Shaping a minibinder against a Corynebacterium thioesterase domain

The target is a thioesterase domain-containing protein from Corynebacterium: MKHSEIFEKFVAVSQTRPLNDEELQLINSHPQGLAGLIGLRFTHISADEIRSEVDVVPDHHQPWGVANGGLFCTITESTASVGSLILAGKPVVGVNNNTDFLKPVAEGTVTAVATPLYKGRRTQLWEVKISQGDVLLAASTLRTMVVQ

The starting design is a minibinder of 70 residues: LEEELKKLAQMPPTEQVLGRIYQIAQMKYAEENGLTGDPRKFSRSQEYNEALEKFLDDLYKKYGGPIANY

Backbone model:
């Protein structure tokens, strides 16, 4: 089952309440594309907040032995796009991912929190903050646009 | 820019196509409002985002195209 089919199943639910643990487990049991490859799992899905986690491992590293900046871009894209799907009720694509890389991380769990800055019918804007504990690692905005 | 927008609106709605439409909308808004510098400074504003919504709505009404095929 494709992850897009899974998310579409829960769009209506997510518009009215946060997904429960069983619903999150179902989503996380069906790895998807690049998000699946990096080990992204969702920990909260609602209309106004998406949270996700990734365990940083050597396969995420750049030559200096810390997470590649692209990992943060991928986390941002994958996390916020779910929020846009819920808000729009339709497929979206990202059109601008702007991520500031603030601090390095080599291992352990990182957490992303996406919150909406603009909830348009045709376009959405999200703020994503990626942290480890209290340490902010990256700060992003993602703009999405509805396909039609 | 208008001929480019017409072509883009009729192309499959990939990230690259929609990204270029977004880039053009941003440039036109900045020009029309006398804004300079980093577009990220105005991209969060309610005024800009409402203008972007209207721009997209007008564009799709004017040119149509196969955007819905995605």
């Amino acid at each position: 089952m494709k992850h897009s089919e899974i998310f579409e199943k829960f769009v209506a639910v997510s518009q009215t309440r946060p997904l429960n643990d069983e619903e999150l487990q179902l989503i996380n049991s069906h790895p998807q594309g690049l998000a699946g490859l990096i080990g992204l799992r969702f920990t909260h899905i609602s209309a106004d907040e998406i949270r996700s986690e990734v365990d940083v491992v050597p396969d995420h590293h750049q030559p200096w032995g810390v997470a590649n900046g692209g990992l943060f871009c991928t986390i941002t894209e994958s996390t916020a796009s779910v929020g846009s799907l819920i808000l729009a009720g339709k497929p979206v694509v990202g059109v601008n991912n702007n991520t500031d890389f603030l601090k390095p991380v080599a291992e352990g769990t990182v957490t992303a929190v996406a919150t909406p800055l603009y909830k348009g019918r045709r376009t959405q804007l999200w703020e994503v903050k990626i942290s480890q504990g209290d340490v902010l690692l990256a700060a992003s905005t993602l703009r999405t646009m509805v396909v039609q | 820019l208008e001929e480019e927008l017409k072509k883009l609106a009729q192309m499959p709605p990939t990230e690259q196509v929609l990204g270029r439409i977004y880039q053009i909308a941003q440039m036109k808004y900045a020009e029309e409002n006398g804004l300079t510098g980093d577009p990220r400074k105005f991209s969060r504003s309610q005024e800009y985002n409402e203008a972007l919504e209207k721009f997209l709505d007008d564009l799709y009404k004017k040119y149509g195209g196969p955007i819905a095929n995605y």

The site lies across the target's strands and nearby loops. It combines the nonpolar V93, V95, M145 and V147 with Y118, the basic R121, R122 and R143, and the acidic E77, D100 and E127. The structures and binding effects described here all come from computation, with no experimental measurement behind them. Each step makes one mutation in the binder and is compared with the reference, the best design so far.

What does N49W do in the binder's fourth helix? The predicted effect is strongly negative. Asparagine rests against the target's Y118 and hydrogen bonds to its R143. With tryptophan, the binder cannot be placed reliably, which suggests that a bulky double ring is a poor substitute for this small polar group.

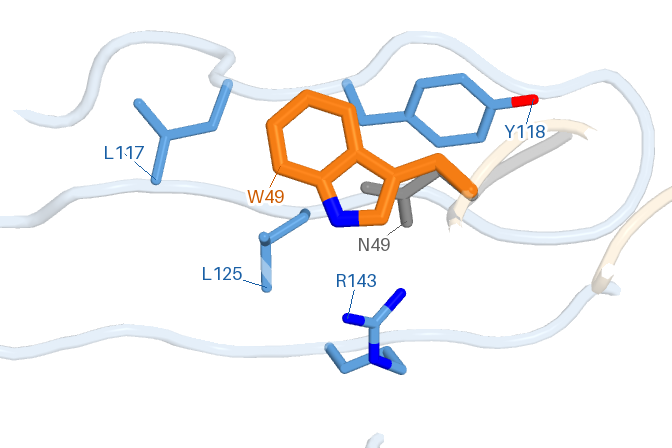
N49W, with the old side chain in gray, the new one in orange, and target residues L117, Y118, L125 and R143 in blue. The close-ups each come from a single predicted structure, whose polar contacts are dashed; the text counts only contacts that most of the models share.

How does N49H fare at the same position? Its predicted effect is negative. Histidine still touches the target's Y118, and the binder's S45 and Q46 gain backbone hydrogen bonds to that residue, but the bond from position 49 to target R143 disappears. Asparagine probably has the right size and geometry for that bond, and it stays.

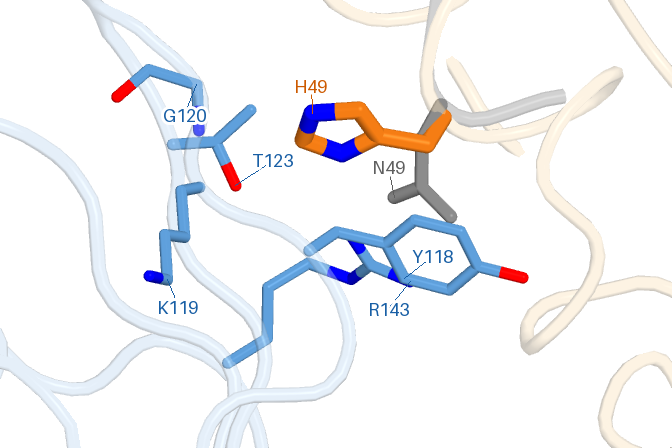
N49H beside target residues Y118, T123 and R143.

What about E53H, one turn along the helix? The prediction is sharply negative. Glutamate hydrogen bonds to the target's backbone at R121, R122 and T123, an arrangement suited to a carboxylate, which can accept several bonds at once. Histidine presumably cannot reproduce it, and no trustworthy complex emerges.

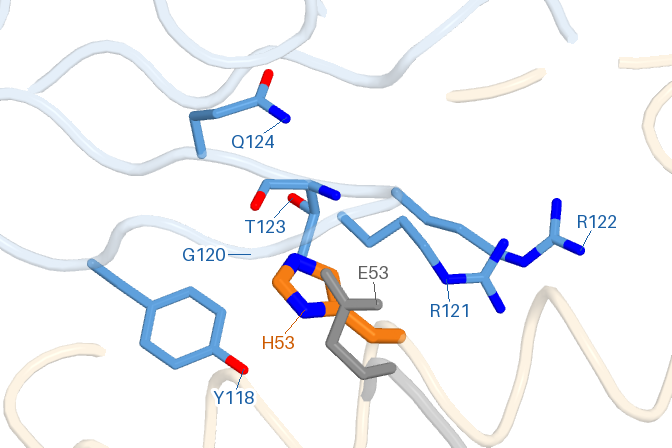
E53H, laid onto the earlier design's pose, with target residues Y118 and G120 through Q124.

What happens with I67L, in the loop near the binder's C terminus? The predicted effect is positive. Isoleucine touches only the target's Q148, whereas leucine also reaches V147 and makes a backbone hydrogen bond to R122. Moving the branch away from the backbone may let the loop settle more closely. Although the binder's L18 draws away from target V93, and its Y60 from R122, this variant becomes the reference.

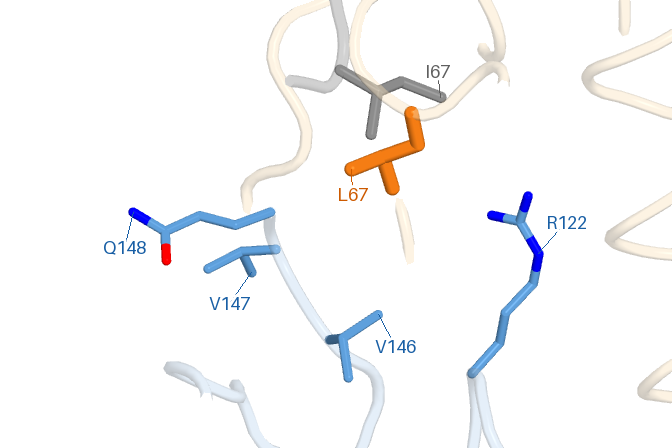
I67L, with the old binder laid onto the new pose, near target residues R122, V147 and Q148.

Where does E15Q, in the second helix, take the design? The predicted effect is neutral. Glutamine removes a negative charge near the target's E77, keeps the contact with V93 and adds a hydrogen bond to the backbone of G94. These contacts look favorable and do not explain the lack of gain. The reference keeps E15.

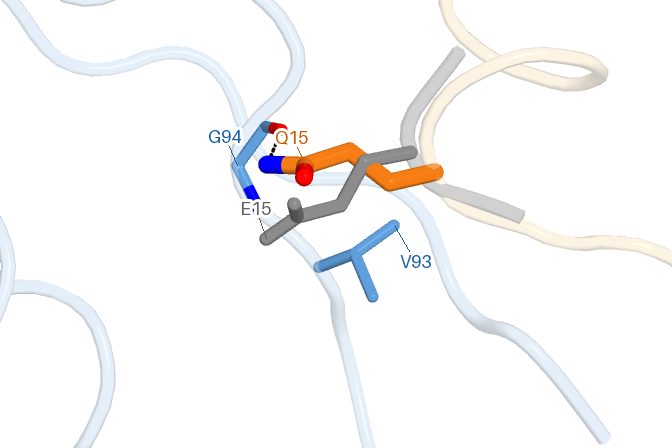
E15Q next to target residues V93 and G94.

Back in the fourth helix, what follows from E53P? A large negative effect is predicted, and the binder's placement becomes uncertain. Proline has no carboxylate to hold the target's backbone from R121 to T123. It may also distort the helix, since it lacks a backbone amide hydrogen.

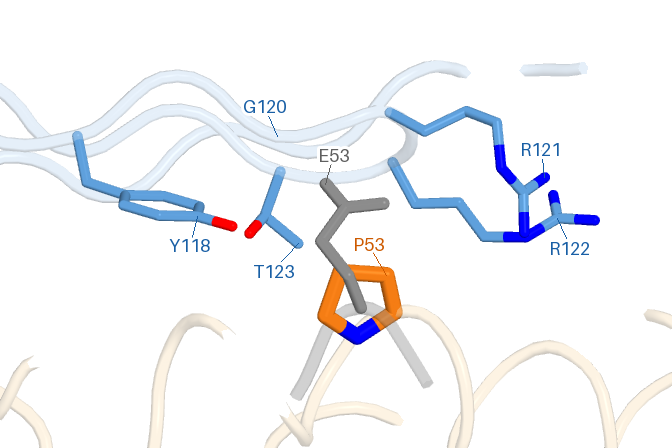
E53P with target residues Y118 and G120 through T123.

And how does E53Y compare? This step is also strongly negative in the prediction, with no dependable bound arrangement. Tyrosine's single hydroxyl, on a large ring, is unlikely to replace glutamate's bonds to the target loop. Histidine, proline and tyrosine differ widely, so the missing carboxylate is the simplest shared explanation.

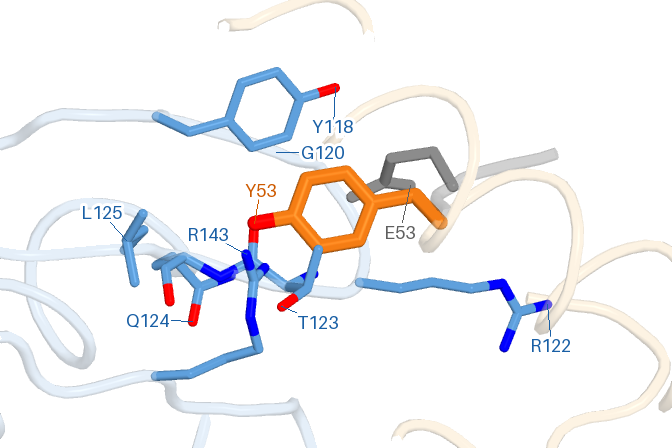
E53Y, laid onto the earlier design's pose, among target residues Y118, R122, T123 and R143.

What does the neighboring mutation L52K bring? The predicted effect is heavily negative. Leucine lies against the target's T123 and R143, while the lysine variant finds no convincing position on the target. A likely cause is that lysine trades nonpolar packing for a positive charge beside an arginine.

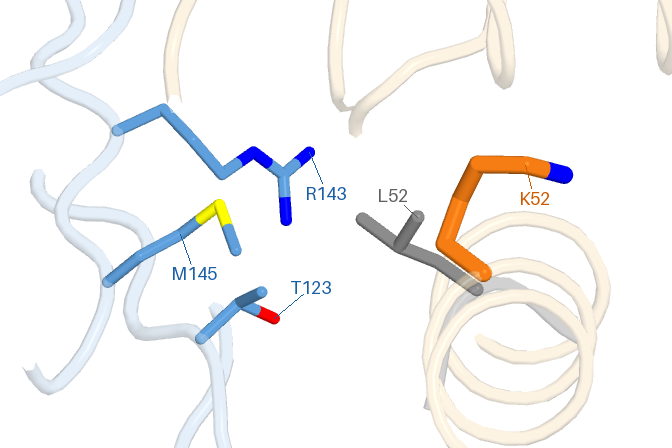
L52K facing target residues T123, R143 and M145.

How does the design respond to Y48F, also in the fourth helix? The prediction is positive, and the mutation joins the reference. Either ring only grazes the target's R143, so direct contacts do not explain the gain. Among small shifts elsewhere, the binder's E53 exchanges packing against target T123 for another hydrogen bond to it, and the binder's Y70 meets target Q148. Removing the hydroxyl may therefore act indirectly.

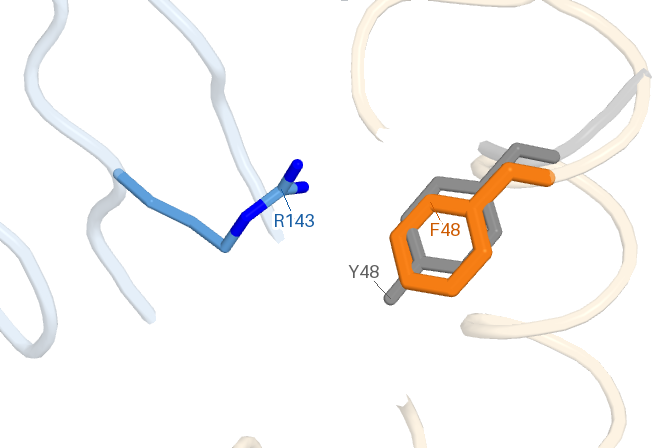
Y48F near target residue R143.

What comes of L18F in the second helix? Here the predicted effect is negative. Leucine touches the target's M145, and phenylalanine extends that to V93, V95 and V147. Meanwhile, the binder's L52 loses contact with target T123. Perhaps the larger ring nudges the binder out of position; touching more residues need not mean fitting better.

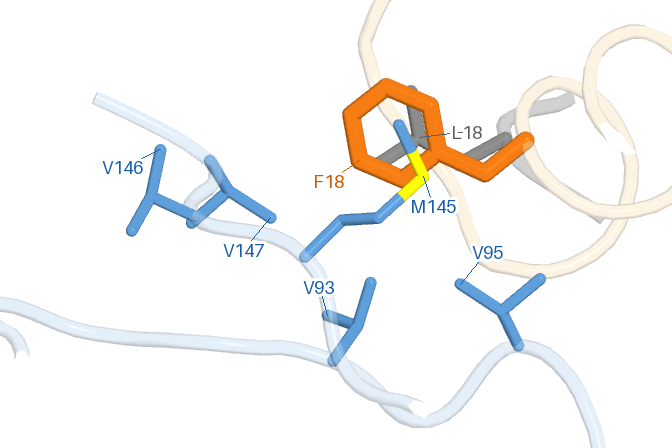
L18F among target residues V93, V95, M145 and V147.

What is the result of Y70V, at the binder's C terminus? A positive effect is predicted, and V70 is carried forward. Tyrosine spreads over the target's K90, R121, R122, V146 and Q148. Valine retains just the packing against R122 and V146 and a backbone hydrogen bond to R121. A compact side chain may sit more easily here, though the contacts alone do not account for the improvement.

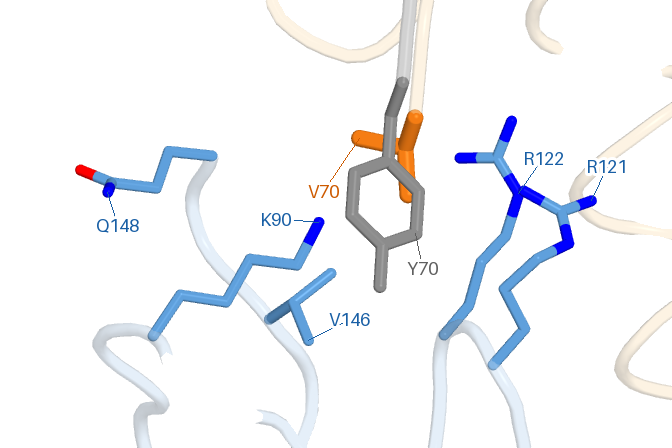
Y70V with target residues K90, R121, R122, V146 and Q148.

In the third helix, what does R40Q do? The prediction is essentially unchanged. Arginine forms a salt bridge with the target's D100 and a hydrogen bond to N98, whereas glutamine merely leans on N98. Those polar links appear to add little, possibly because water competes for them. R40 remains in the reference.

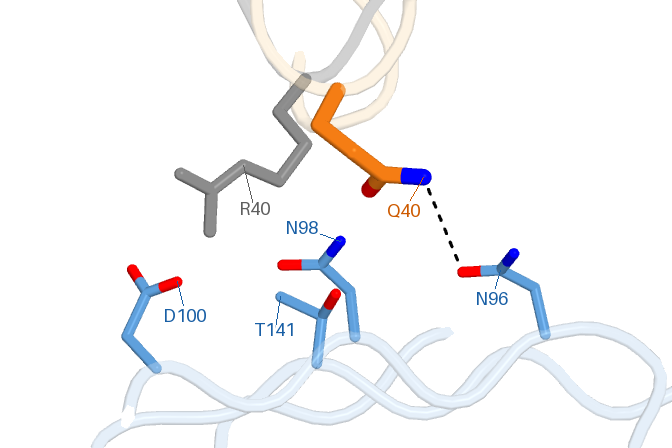
R40Q beside target residues N96, N98, D100 and T141.

How does Y60E turn out in the fourth helix? Its predicted effect is strongly negative. Tyrosine only brushes the target's R122, and glutamate forms a salt bridge with it. Yet the binder's E53 loses a hydrogen bond to target T123, its V70 loses the backbone bond to R121, and its Y22 leaves M145. The new charge, or the loss of the ring, seems to unsettle interactions worth more than the salt bridge.

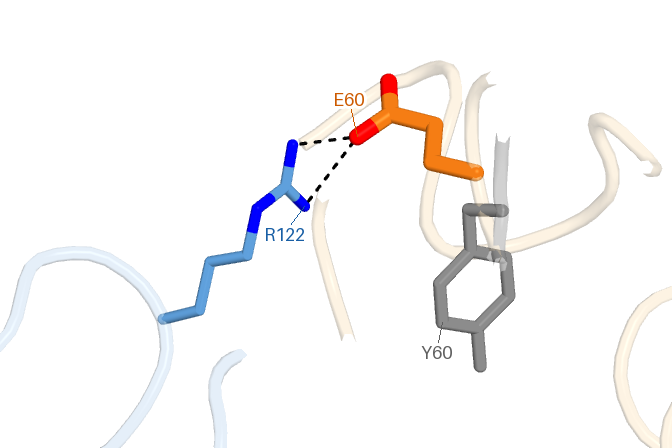
Y60E and target residue R122.

What if the mutation is Y60F instead? The predicted effect is neutral, and Y60 is kept. Phenylalanine makes the same glancing contact with the target's R122 as tyrosine does. Taken with the previous step, this suggests that an uncharged ring suits the position and that the hydroxyl is dispensable.

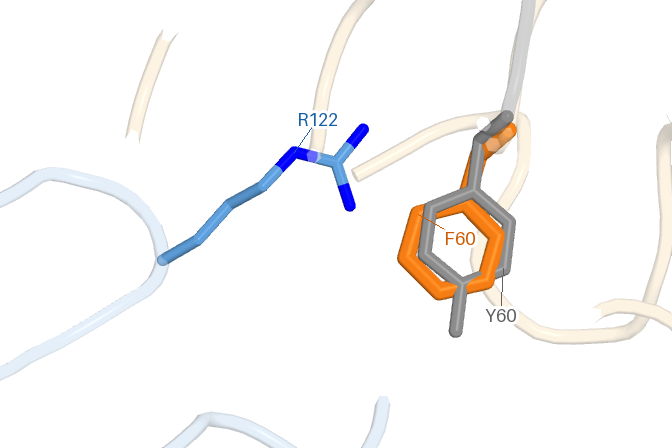
Y60F and target residue R122.

Returning to the C-terminal loop, what does L67P do? The prediction turns sharply negative. Leucine's packing against the target's V147 and Q148 and its backbone bond to R122 vanish, leaving proline without a lasting contact. The binder's V70 also lets go of target R121 and R122. Proline's rigid backbone, which cannot donate a hydrogen bond, probably keeps the tail from lying along the target.

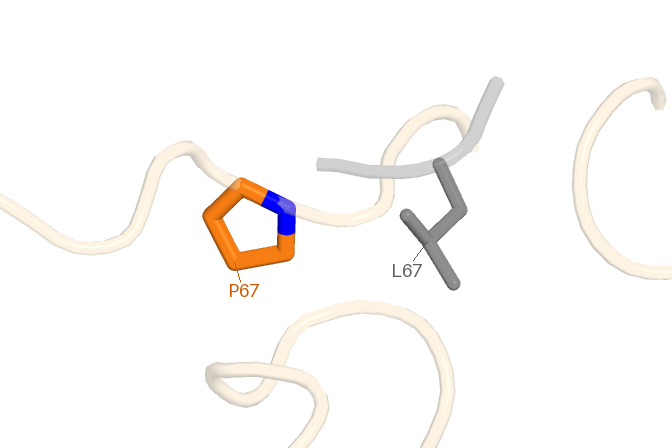
L67P, with the old binder laid onto the new pose and no target residue near enough to be drawn.

What should we expect from E15K in the second helix? No appreciable change is predicted, so E15 stays. Lysine replaces the like-charge pairing with a salt bridge to the target's E77, keeps V93 and bonds to the backbone of G94, while the binder's E53 loses a hydrogen bond to target T123. Negative, neutral and positive side chains fare alike, so charge seems to matter little here.

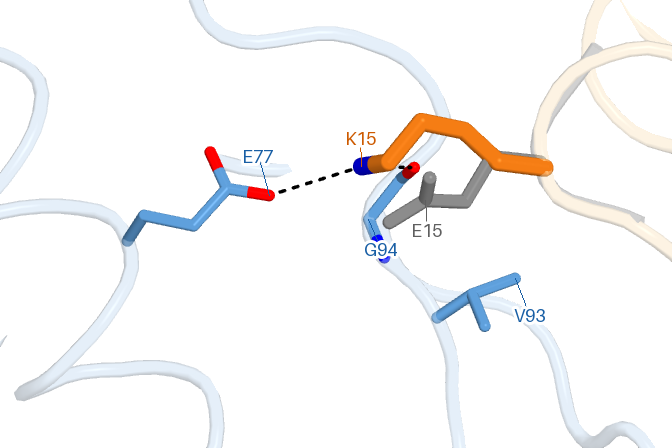
E15K near target residues E77, V93 and G94.

The best design carries Y48F, I67L and Y70V, has a confidently modelled interface, and is predicted to be far better than the start: LEEELKKLAQMPPTEQVLGRIYQIAQMKYAEENGLTGDPRKFSRSQEFNEALEKFLDDLYKKYGGPLANV

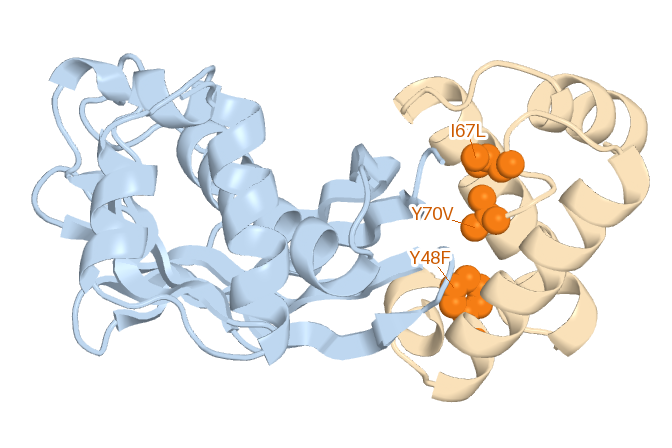
The whole final complex, with the target in pale blue, the binder in pale orange, and the side chains changed by Y48F, I67L and Y70V as orange spheres.

What, then, does this target want from a binder? The predictions favor an interface anchored by the fourth helix: a small polar asparagine at 49 for the target's Y118 and R143, a nonpolar leucine at 52, and a glutamate at 53 to hold the target's backbone from R121 to T123. They also favor a tail with leucine at 67 and compact valine at 70, both making backbone hydrogen bonds to that same arginine loop. Around these, they prefer phenylalanine to tyrosine at 48, leucine to phenylalanine at 18, and an aromatic ring at 60. Binder positions 15 and 40 tolerate the polar replacements tried.

The predictions argue against rings at 49, giving up the carboxylate at 53, lysine at 52, glutamate at 60 and proline at 67. Throughout, they favor preserving the fit around the target's R121 to T123 and R143 over simply adding contacts or salt bridges.